A binder at this site on a DinB family protein from Flavobacteriales faced a mixed chemical problem. Aromatic rings and isoleucines, spread over helices and loops, offered greasy surface to cover, but among them lay lysines and backbone groups that are costly to take out of water without a polar partner.

Target sequence: MPLLQQIEFLEKVIPSANKINLSVSDKRVDWHIDHSLKVIIYTSKALIASNPEDYKWKFNKWRFIIFIKGSFPRGKAKAPKRVTPKEIITTTEIQEQLAEAKELVINLKNLPKKSNFEHPIFGMLKRDKSITFIGMHTQHHINIINDILKV

Starting nanobody: QVQLQESGGGLVQPGGSLRLSCAASGLTDSIVLMGWFRQAPGKEREFVAMISRKSGSTDYADSVKGRFTISRDNGKNTVYLQMDSLKPEDTAVYYCAADTGKEPPYSGNNEFDSWGQGTQVTVSS

Backbone model:
Amino acid sequence: MPLLQQIEFLEKVIPSANKINLSVSDKRVDWHIDHSLKVIIYTSKALIASNPEDYKWKFNKWRFIIFIKGSFPRGKAKAPKRVTPKEIITTTEIQEQLAEAKELVINLKNLPKKSNFEHPIFGMLKRDKSITFIGMHTQHHINIINDILKV
Amino acid sequence: QVQLQESGGGLVQPGGSLRLSCAASGLTDSIVLMGWFRQAPGKEREFVAMISRKSGSTDYADSVKGRFTISRDNGKNTVYLQMDSLKPEDTAVYYCAADTGKEPPYSGNNEFDSWGQGTQVTVSS
Repeated sequence: MPLLQQIEFLEKVIPSANKINLSVSDKRVDWHIDHSLKVIIYTSKALIASNPEDYKWKFNKWRFIIFIKGSFPRGKAKAPKRVTPKEIITTTEIQEQLAEAKELVINLKNLPKKSNFEHPIFGMLKRDKSITFIGMHTQHHINIINDILKV
Repeated sequence: QVQLQESGGGLVQPGGSLRLSCAASGLTDSIVLMGWFRQAPGKEREFVAMISRKSGSTDYADSVKGRFTISRDNGKNTVYLQMDSLKPEDTAVYYCAADTGKEPPYSGNNEFDSWGQGTQVTVSS
């Protein structure tokens, strides 16, 4: 699913923001929406601010394994604080992040190919790998939201 | 438990070719990834190439792209490293490695689980 369509899906499920299903996740739908948007925004801003000449390829086992699989395992990590939702998540905050995420993602492909983002597990990712990372991460949470809502 | 045995090392002139083999034995069904690393005297061990057991997808260090090819024989749990256009800078002990992928991806551990004893490759006129 293209990244803009994923953001539009997150927008469409806002009416279900308070739904939870503890057999699927210990987080409500609004947590997954907010977390996904924070990752999209943070990674997009890192790419925009990066210096393409700083990119250096390094061996990374987990980058190879996960990007070949094309999906993240569930329940294996805690979100870093920079992308962790606050205890109270307002609809206004979600709407502001939706607007920002949409504006940031439409121009990512126009960045230099060696624009880069440092991932704590996967290391330095170039533009296209970072876009793939955002897509995989957002899809992971969309799948959790769908399972919470049983759709 | 996985054991790895390398073979095919030797002395070769610049521009020459060698083919390394690595046979895996033991609990080989758990292997998800195999690869090659190398260590020159006085240097740290460095990544050369890797291959996914199931998909056959490969990746290479930039220094060997276009010259080295990793491949596999799934029927024998063997991986190969075809080394063409060899340079003196390729001189090293080459190690086969295998990984089961069972550690969580968020552990940050990039080390492979199992290692061979190494085979010497020397590129010299």

Residues are numbered sequentially along each chain, not by an antibody scheme. All structures and outcomes here were computed rather than measured, and real binding may differ. Each design was compared with the parent, the best design up to that point.

## Design 1: positions 106 and 108

The binder bearing Tyr106 to Ile and Gly108 to Arg was predicted to engage the target about as tightly as the parent did. In CDR3, the tyrosine had lain against the target's Lys76, Ala77 and Ile121; isoleucine kept only Ala77. Arginine, replacing a glycine that grazed Ile121, hydrogen-bonded to the backbone of the target's Pro120. Gain and loss may have cancelled, and the parent stayed.

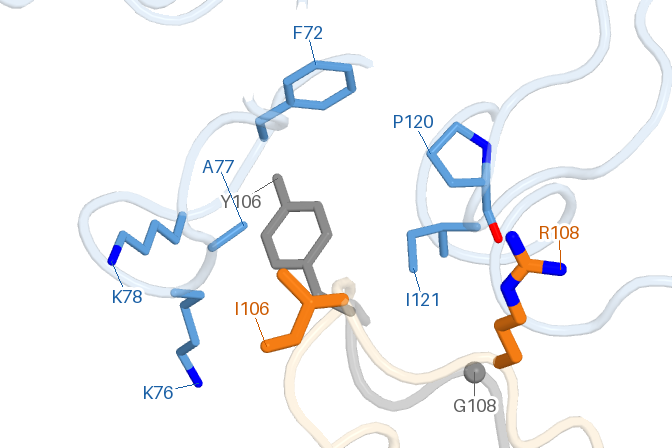
Tyr106 to Ile and Gly108 to Arg near the target's Lys76, Ala77, Pro120 and Ile121, with old side chains gray, new ones orange and target residues blue. Here and below, any dashes link polar atoms that lie close in one sampled model; only those that persist from model to model count as bonds in the text.

## Design 2: positions 57 and 99

Applied to the parent, Ser57 to Asn and Asp99 to Ser disfavored predicted binding. Asparagine in CDR2 touched the target's Ile68, as serine had. In CDR3, Asp99's salt bridge to the target's Lys61 became a hydrogen bond from an uncharged serine, a plausible source of the loss. Neither swap was kept.

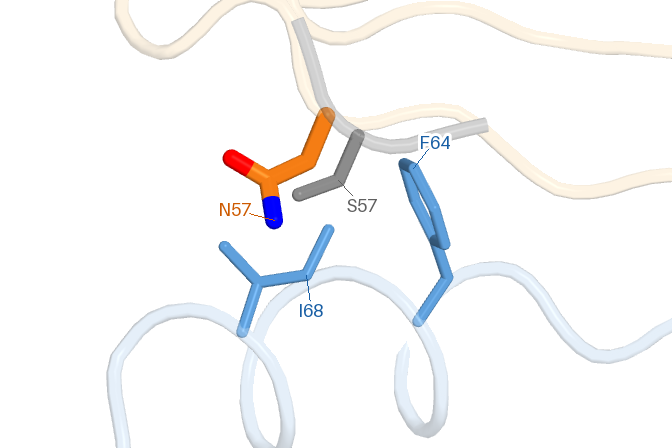
Ser57 to Asn beside the target's Phe64 and Ile68.

## Design 3: positions 99 and 105

With Asp99 to Thr and Pro105 to Leu, predicted binding suffered. Threonine still touched the target's Lys61 but could not pair with its charge. Leucine in CDR3 preserved proline's contacts with the target's Trp62 and Ile66, trading Pro73 for Ile121. The missing salt bridge again looked suspect, though the leucine may have contributed. The parent stayed.

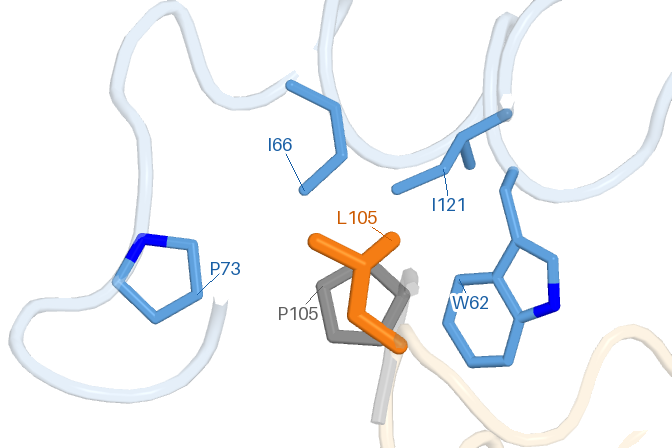
Pro105 to Leu among the target's Trp62, Ile66, Pro73 and Ile121.

## Design 4: positions 52 and 110

The binder carrying Ser52 to Ile and Asn110 to Phe was expected to hold the target less tightly than the parent. Isoleucine in CDR2 met the target's Phe64, as serine had. Asn110 in CDR3 had nestled against the target's Phe59, Asn60 and Lys61, hydrogen-bonding to the Lys61 backbone. Phenylalanine, whose ring cannot make that bond, touched only Asn60, a likely reason for the decline. Both swaps were dropped.

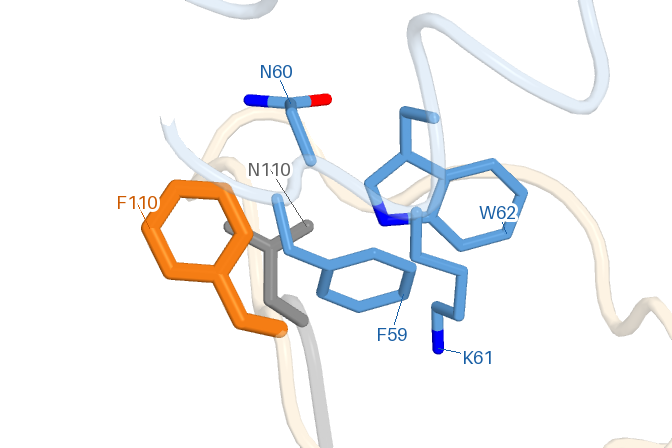
Asn110 to Phe beside the target's Phe59, Asn60, Lys61 and Trp62.

## Design 5: positions 50 and 103

Introducing Met50 to Trp and Glu103 to Phe worked against binding in the model. Tryptophan in CDR2 added the target's Lys61 to methionine's partners, Phe59 and Phe64. Phenylalanine in CDR3 reached the target's Trp62, Ile66, Pro73 and Lys76, where glutamate had only brushed Trp62. However, the binder's Tyr106 lost the target's Lys76, so the bulky rings may have crowded their neighbors. The parent stayed.

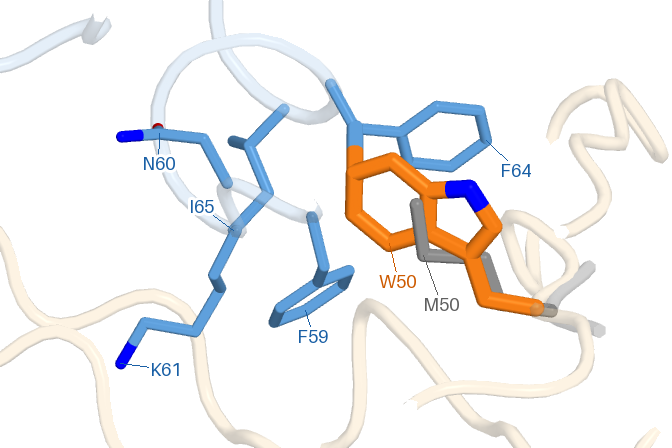
Met50 to Trp near the target's Phe59, Lys61 and Phe64.

## Design 6: positions 33 and 103

With Leu33 to Phe and Glu103 to Met, predicted binding suffered badly. Leu33 in CDR1 had fitted against the target's Lys61, Phe64 and Ile65, while Glu103 was peripheral. The variant could not be placed reliably, so crowding by the new ring was only a guess. It was discarded.

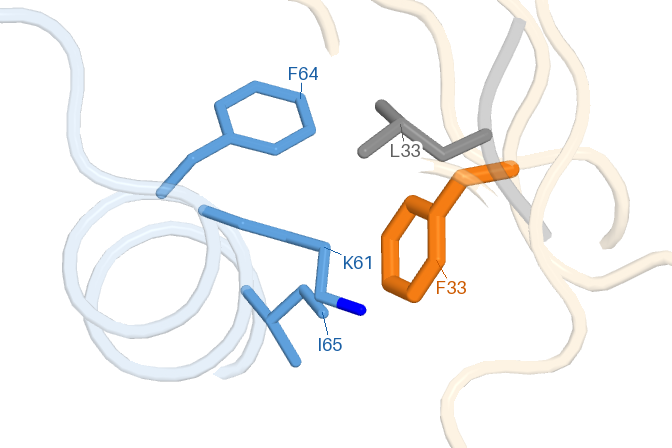
Leu33 to Phe with the target's Lys61, Phe64 and Ile65.

## Design 7: positions 59 and 106

The binder bearing Asp59 to Met and Tyr106 to Val was modelled to bind about as tightly as the parent. In CDR2, aspartate had touched only the target's Phe64; flexible, nonpolar methionine also reached Trp57 and Phe59. Valine gave up the tyrosine's contacts, merely skimming the target's Ile121. These effects may have offset each other, and neither swap was kept.

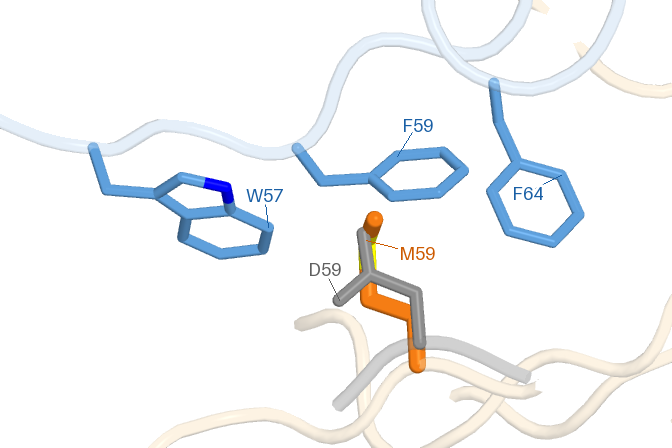
Asp59 to Met beside the target's Trp57, Phe59 and Phe64.

## Design 8: positions 57 and 59

Applied together, Ser57 to Ile and Asp59 to Tyr were roughly neutral for predicted binding. The larger side chains found no new partners, still meeting the target's Ile68 and Phe64, respectively. The binder's Asn109 lost its backbone hydrogen bond to the target's Lys61, as it had in both neutral and poorer designs, so that bond alone did not explain outcomes. The parent stayed.

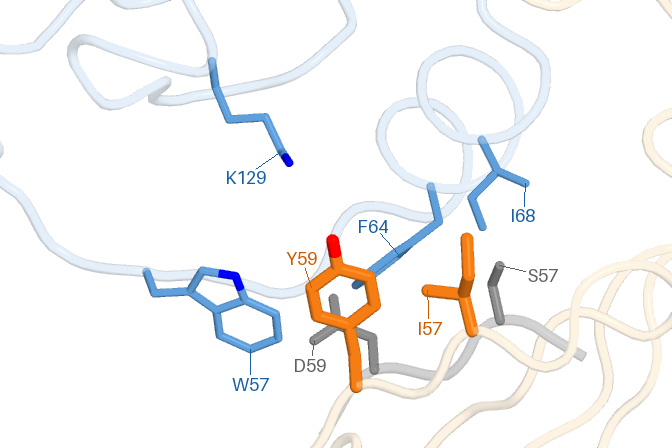
Ser57 to Ile and Asp59 to Tyr near the target's Trp57, Phe64 and Ile68.

## Design 9: positions 33 and 58

After Leu33 to Asp and Thr58 to Arg, computed binding fell sharply. No trustworthy arrangement of the complex emerged. Thr58 in CDR2 had scarcely met the target's Phe64, whereas Leu33 had covered both Phe64 and Ile65. Burying a carboxylate against those nonpolar residues would be costly, making aspartate the likelier cause. Both swaps were dropped.

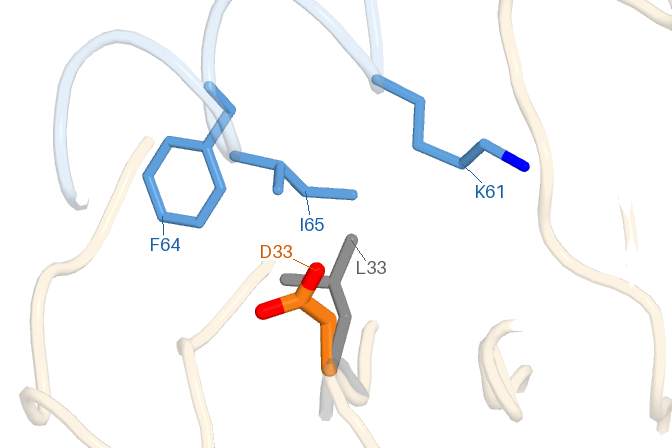
Leu33 to Asp, laid onto the parent's pose, with the target's Lys61, Phe64 and Ile65.

## Design 10: positions 109 and 110

The binder carrying Asn109 to Tyr and Asn110 to Glu was predicted to engage the target less tightly than the parent. Asn109 had formed backbone hydrogen bonds with the target's Lys61 and Trp62; tyrosine made no lasting contact. Glutamate lost Asn110's hydrogen bond and hardly reached the target's Lys61, despite its opposite charge. This stretch of CDR3 apparently depended on precise geometry. The parent stayed.

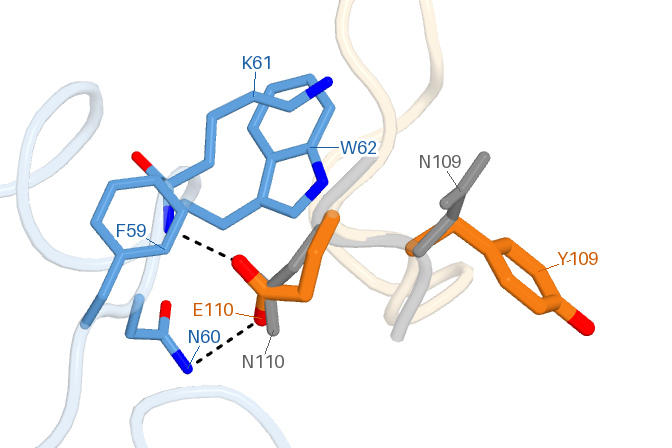
Asn109 to Tyr and Asn110 to Glu beside the target's Phe59, Asn60, Lys61 and Trp62.

## Design 11: positions 33 and 57

Applied to the parent, Leu33 to Phe and Ser57 to Leu disfavored modelled binding. Phenylalanine retained the target's Phe64 and Ile65 but lost Lys61, while the new leucine simply inherited serine's contact with Ile68. Both designs containing the binder's Phe33 had now fared poorly, suggesting that the ring fitted badly. Neither swap was kept.

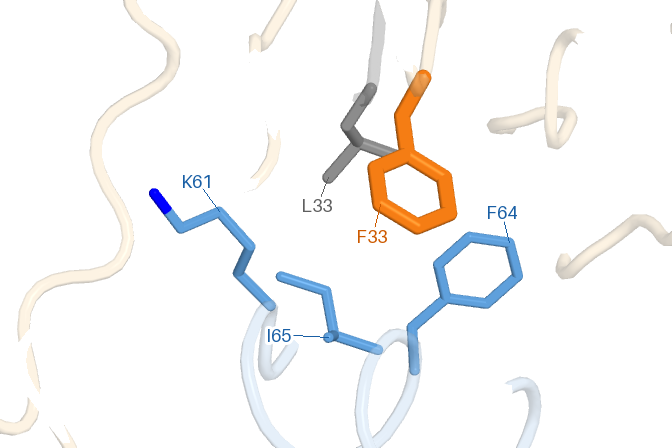
Leu33 to Phe against the target's Lys61, Phe64 and Ile65.

## Design 12: positions 55 and 103

With Ser55 to Leu and Glu103 to Thr, predicted binding was essentially unaffected. Before and after, position 55 in CDR2 only grazed the target's Ile68, and position 103 its Trp62. Both seemed too far out for these swaps to matter, and the parent stayed.

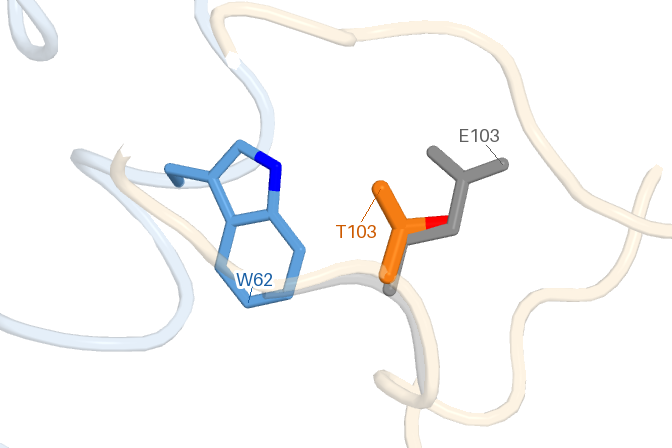
Glu103 to Thr beside the target's Trp62.

## Design 13: positions 101 and 105

The binder bearing Gly101 to Leu and Pro105 to Ile was predicted to engage the target more tightly than the parent. Glycine in CDR3 had only brushed the target's Trp62; leucine lay against Lys61, Trp62 and Ile65. Isoleucine kept proline's contacts with the target's Trp62 and Ile66 and exchanged Pro73 for Phe122. The binder's Asn110 also gained a hydrogen bond to the target's Phe59 backbone. Better hydrophobic coverage probably helped, though neither swap was tested alone. This design became the parent.

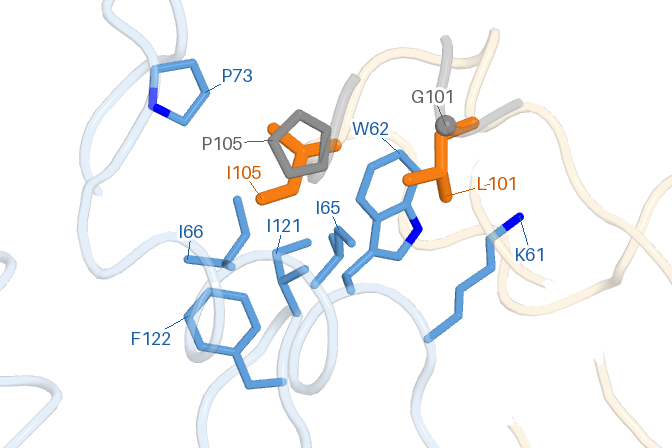
Gly101 to Leu and Pro105 to Ile among the target's Lys61, Trp62, Ile65, Ile66 and Phe122.

## Design 14: positions 33 and 101

Applied to the new parent, Leu33 to Thr and Leu101 to Ile were about neutral for expected binding. Both replacements lost the target's Lys61, but threonine kept Phe64 and Ile65, and isoleucine kept Trp62 and Ile65. Those nonpolar contacts were perhaps sufficient. The parent stayed.

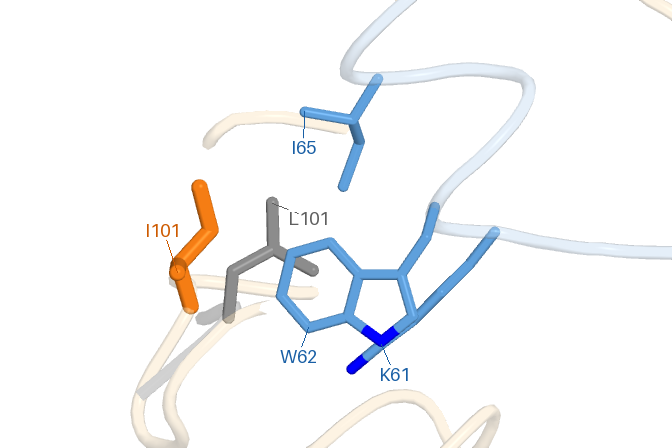
Leu101 to Ile beside the target's Lys61, Trp62 and Ile65.

## Design 15: positions 59 and 101

With Asp59 to Glu and Leu101 to Lys, computed binding was little changed. Glutamate preserved the contact with the target's Phe64. Lysine lost the target's Lys61 but still met Trp62 and Ile65, presumably through its hydrocarbon stem, leaving its charge in water. Neither swap was kept.

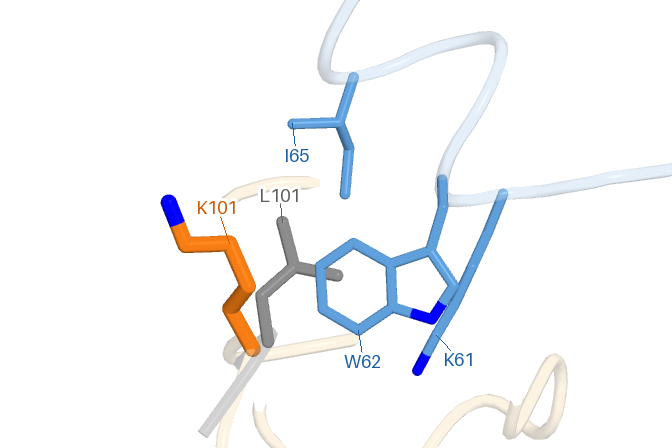
Leu101 to Lys beside the target's Lys61, Trp62 and Ile65.

## Design 16: positions 52 and 106

The binder carrying Ser52 to His and Tyr106 to Glu was expected to hold the target more tightly than the parent. Histidine's ring extended serine's contact with the target's Phe64 to include Ile68. In this parent, Tyr106 touched only the target's Ala77, as did glutamate. The added contact may have helped, as might a negative charge near the target's Lys76, although no salt bridge appeared there. Both swaps were carried forward.

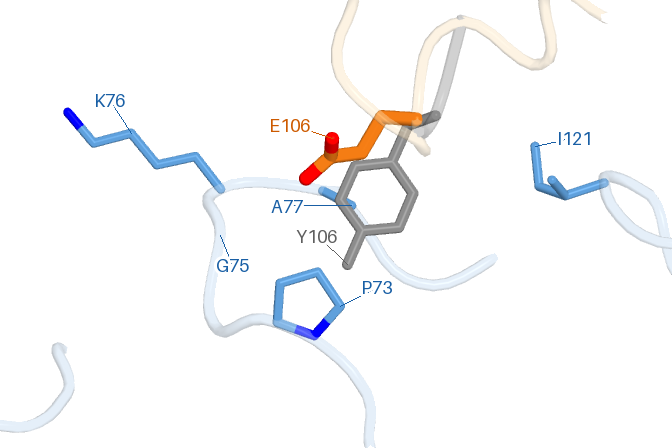
Tyr106 to Glu near the target's Gly75, Lys76, Ala77 and Ile121.

## What the target wanted

The best design combined Ser52 to His, Gly101 to Leu, Pro105 to Ile and Tyr106 to Glu. It was predicted to bind far better than the starting nanobody, with a confidently modelled interface.

Final sequence: QVQLQESGGGLVQPGGSLRLSCAASGLTDSIVLMGWFRQAPGKEREFVAMIHRKSGSTDYADSVKGRFTISRDNGKNTVYLQMDSLKPEDTAVYYCAADTLKEPIESGNNEFDSWGQGTQVTVSS

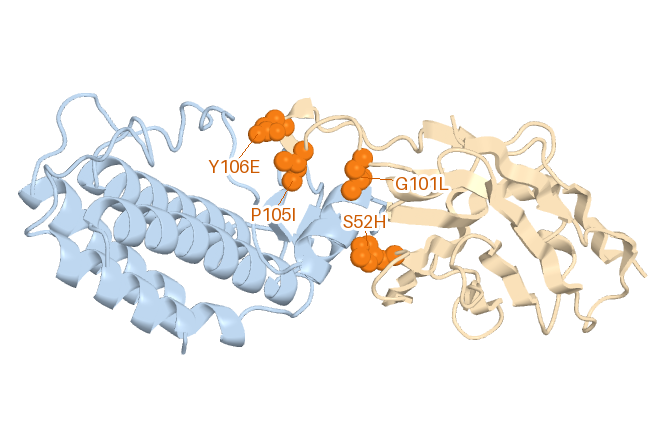
The final complex, with the target pale blue, the binder pale orange and side chains that differ from the start as orange spheres.

The predictions favored a polar anchor surrounded by well-fitted hydrophobic contacts. The binder's Asp99 supplied a negative charge for the target's Lys61, while its Asn109, Asn110 and Glu111 formed backbone-mediated hydrogen bonds around that lysine. The binder's Phe37, Phe47 and Phe112, never varied, covered the target's Phe59 together with Met50.

Around the target's Trp62, Ile65 and Ile66, the predictions favored aliphatic surface from binder positions 101 and 105, with even a lysine stem tolerated at 101. Beside the target's Phe64, they favored a modest, uncharged side chain at binder position 33 and, in combination with Glu106, a histidine at 52. Binder positions 59 and 106 accepted varied chemistry.

The predictions argued against removing the binder's charge at 99, replacing its asparagines at 109 and 110, placing phenylalanine or aspartate at 33, or adding large rings at 50 and 103 together. Because all swaps came in pairs, each single-position preference remained an inference.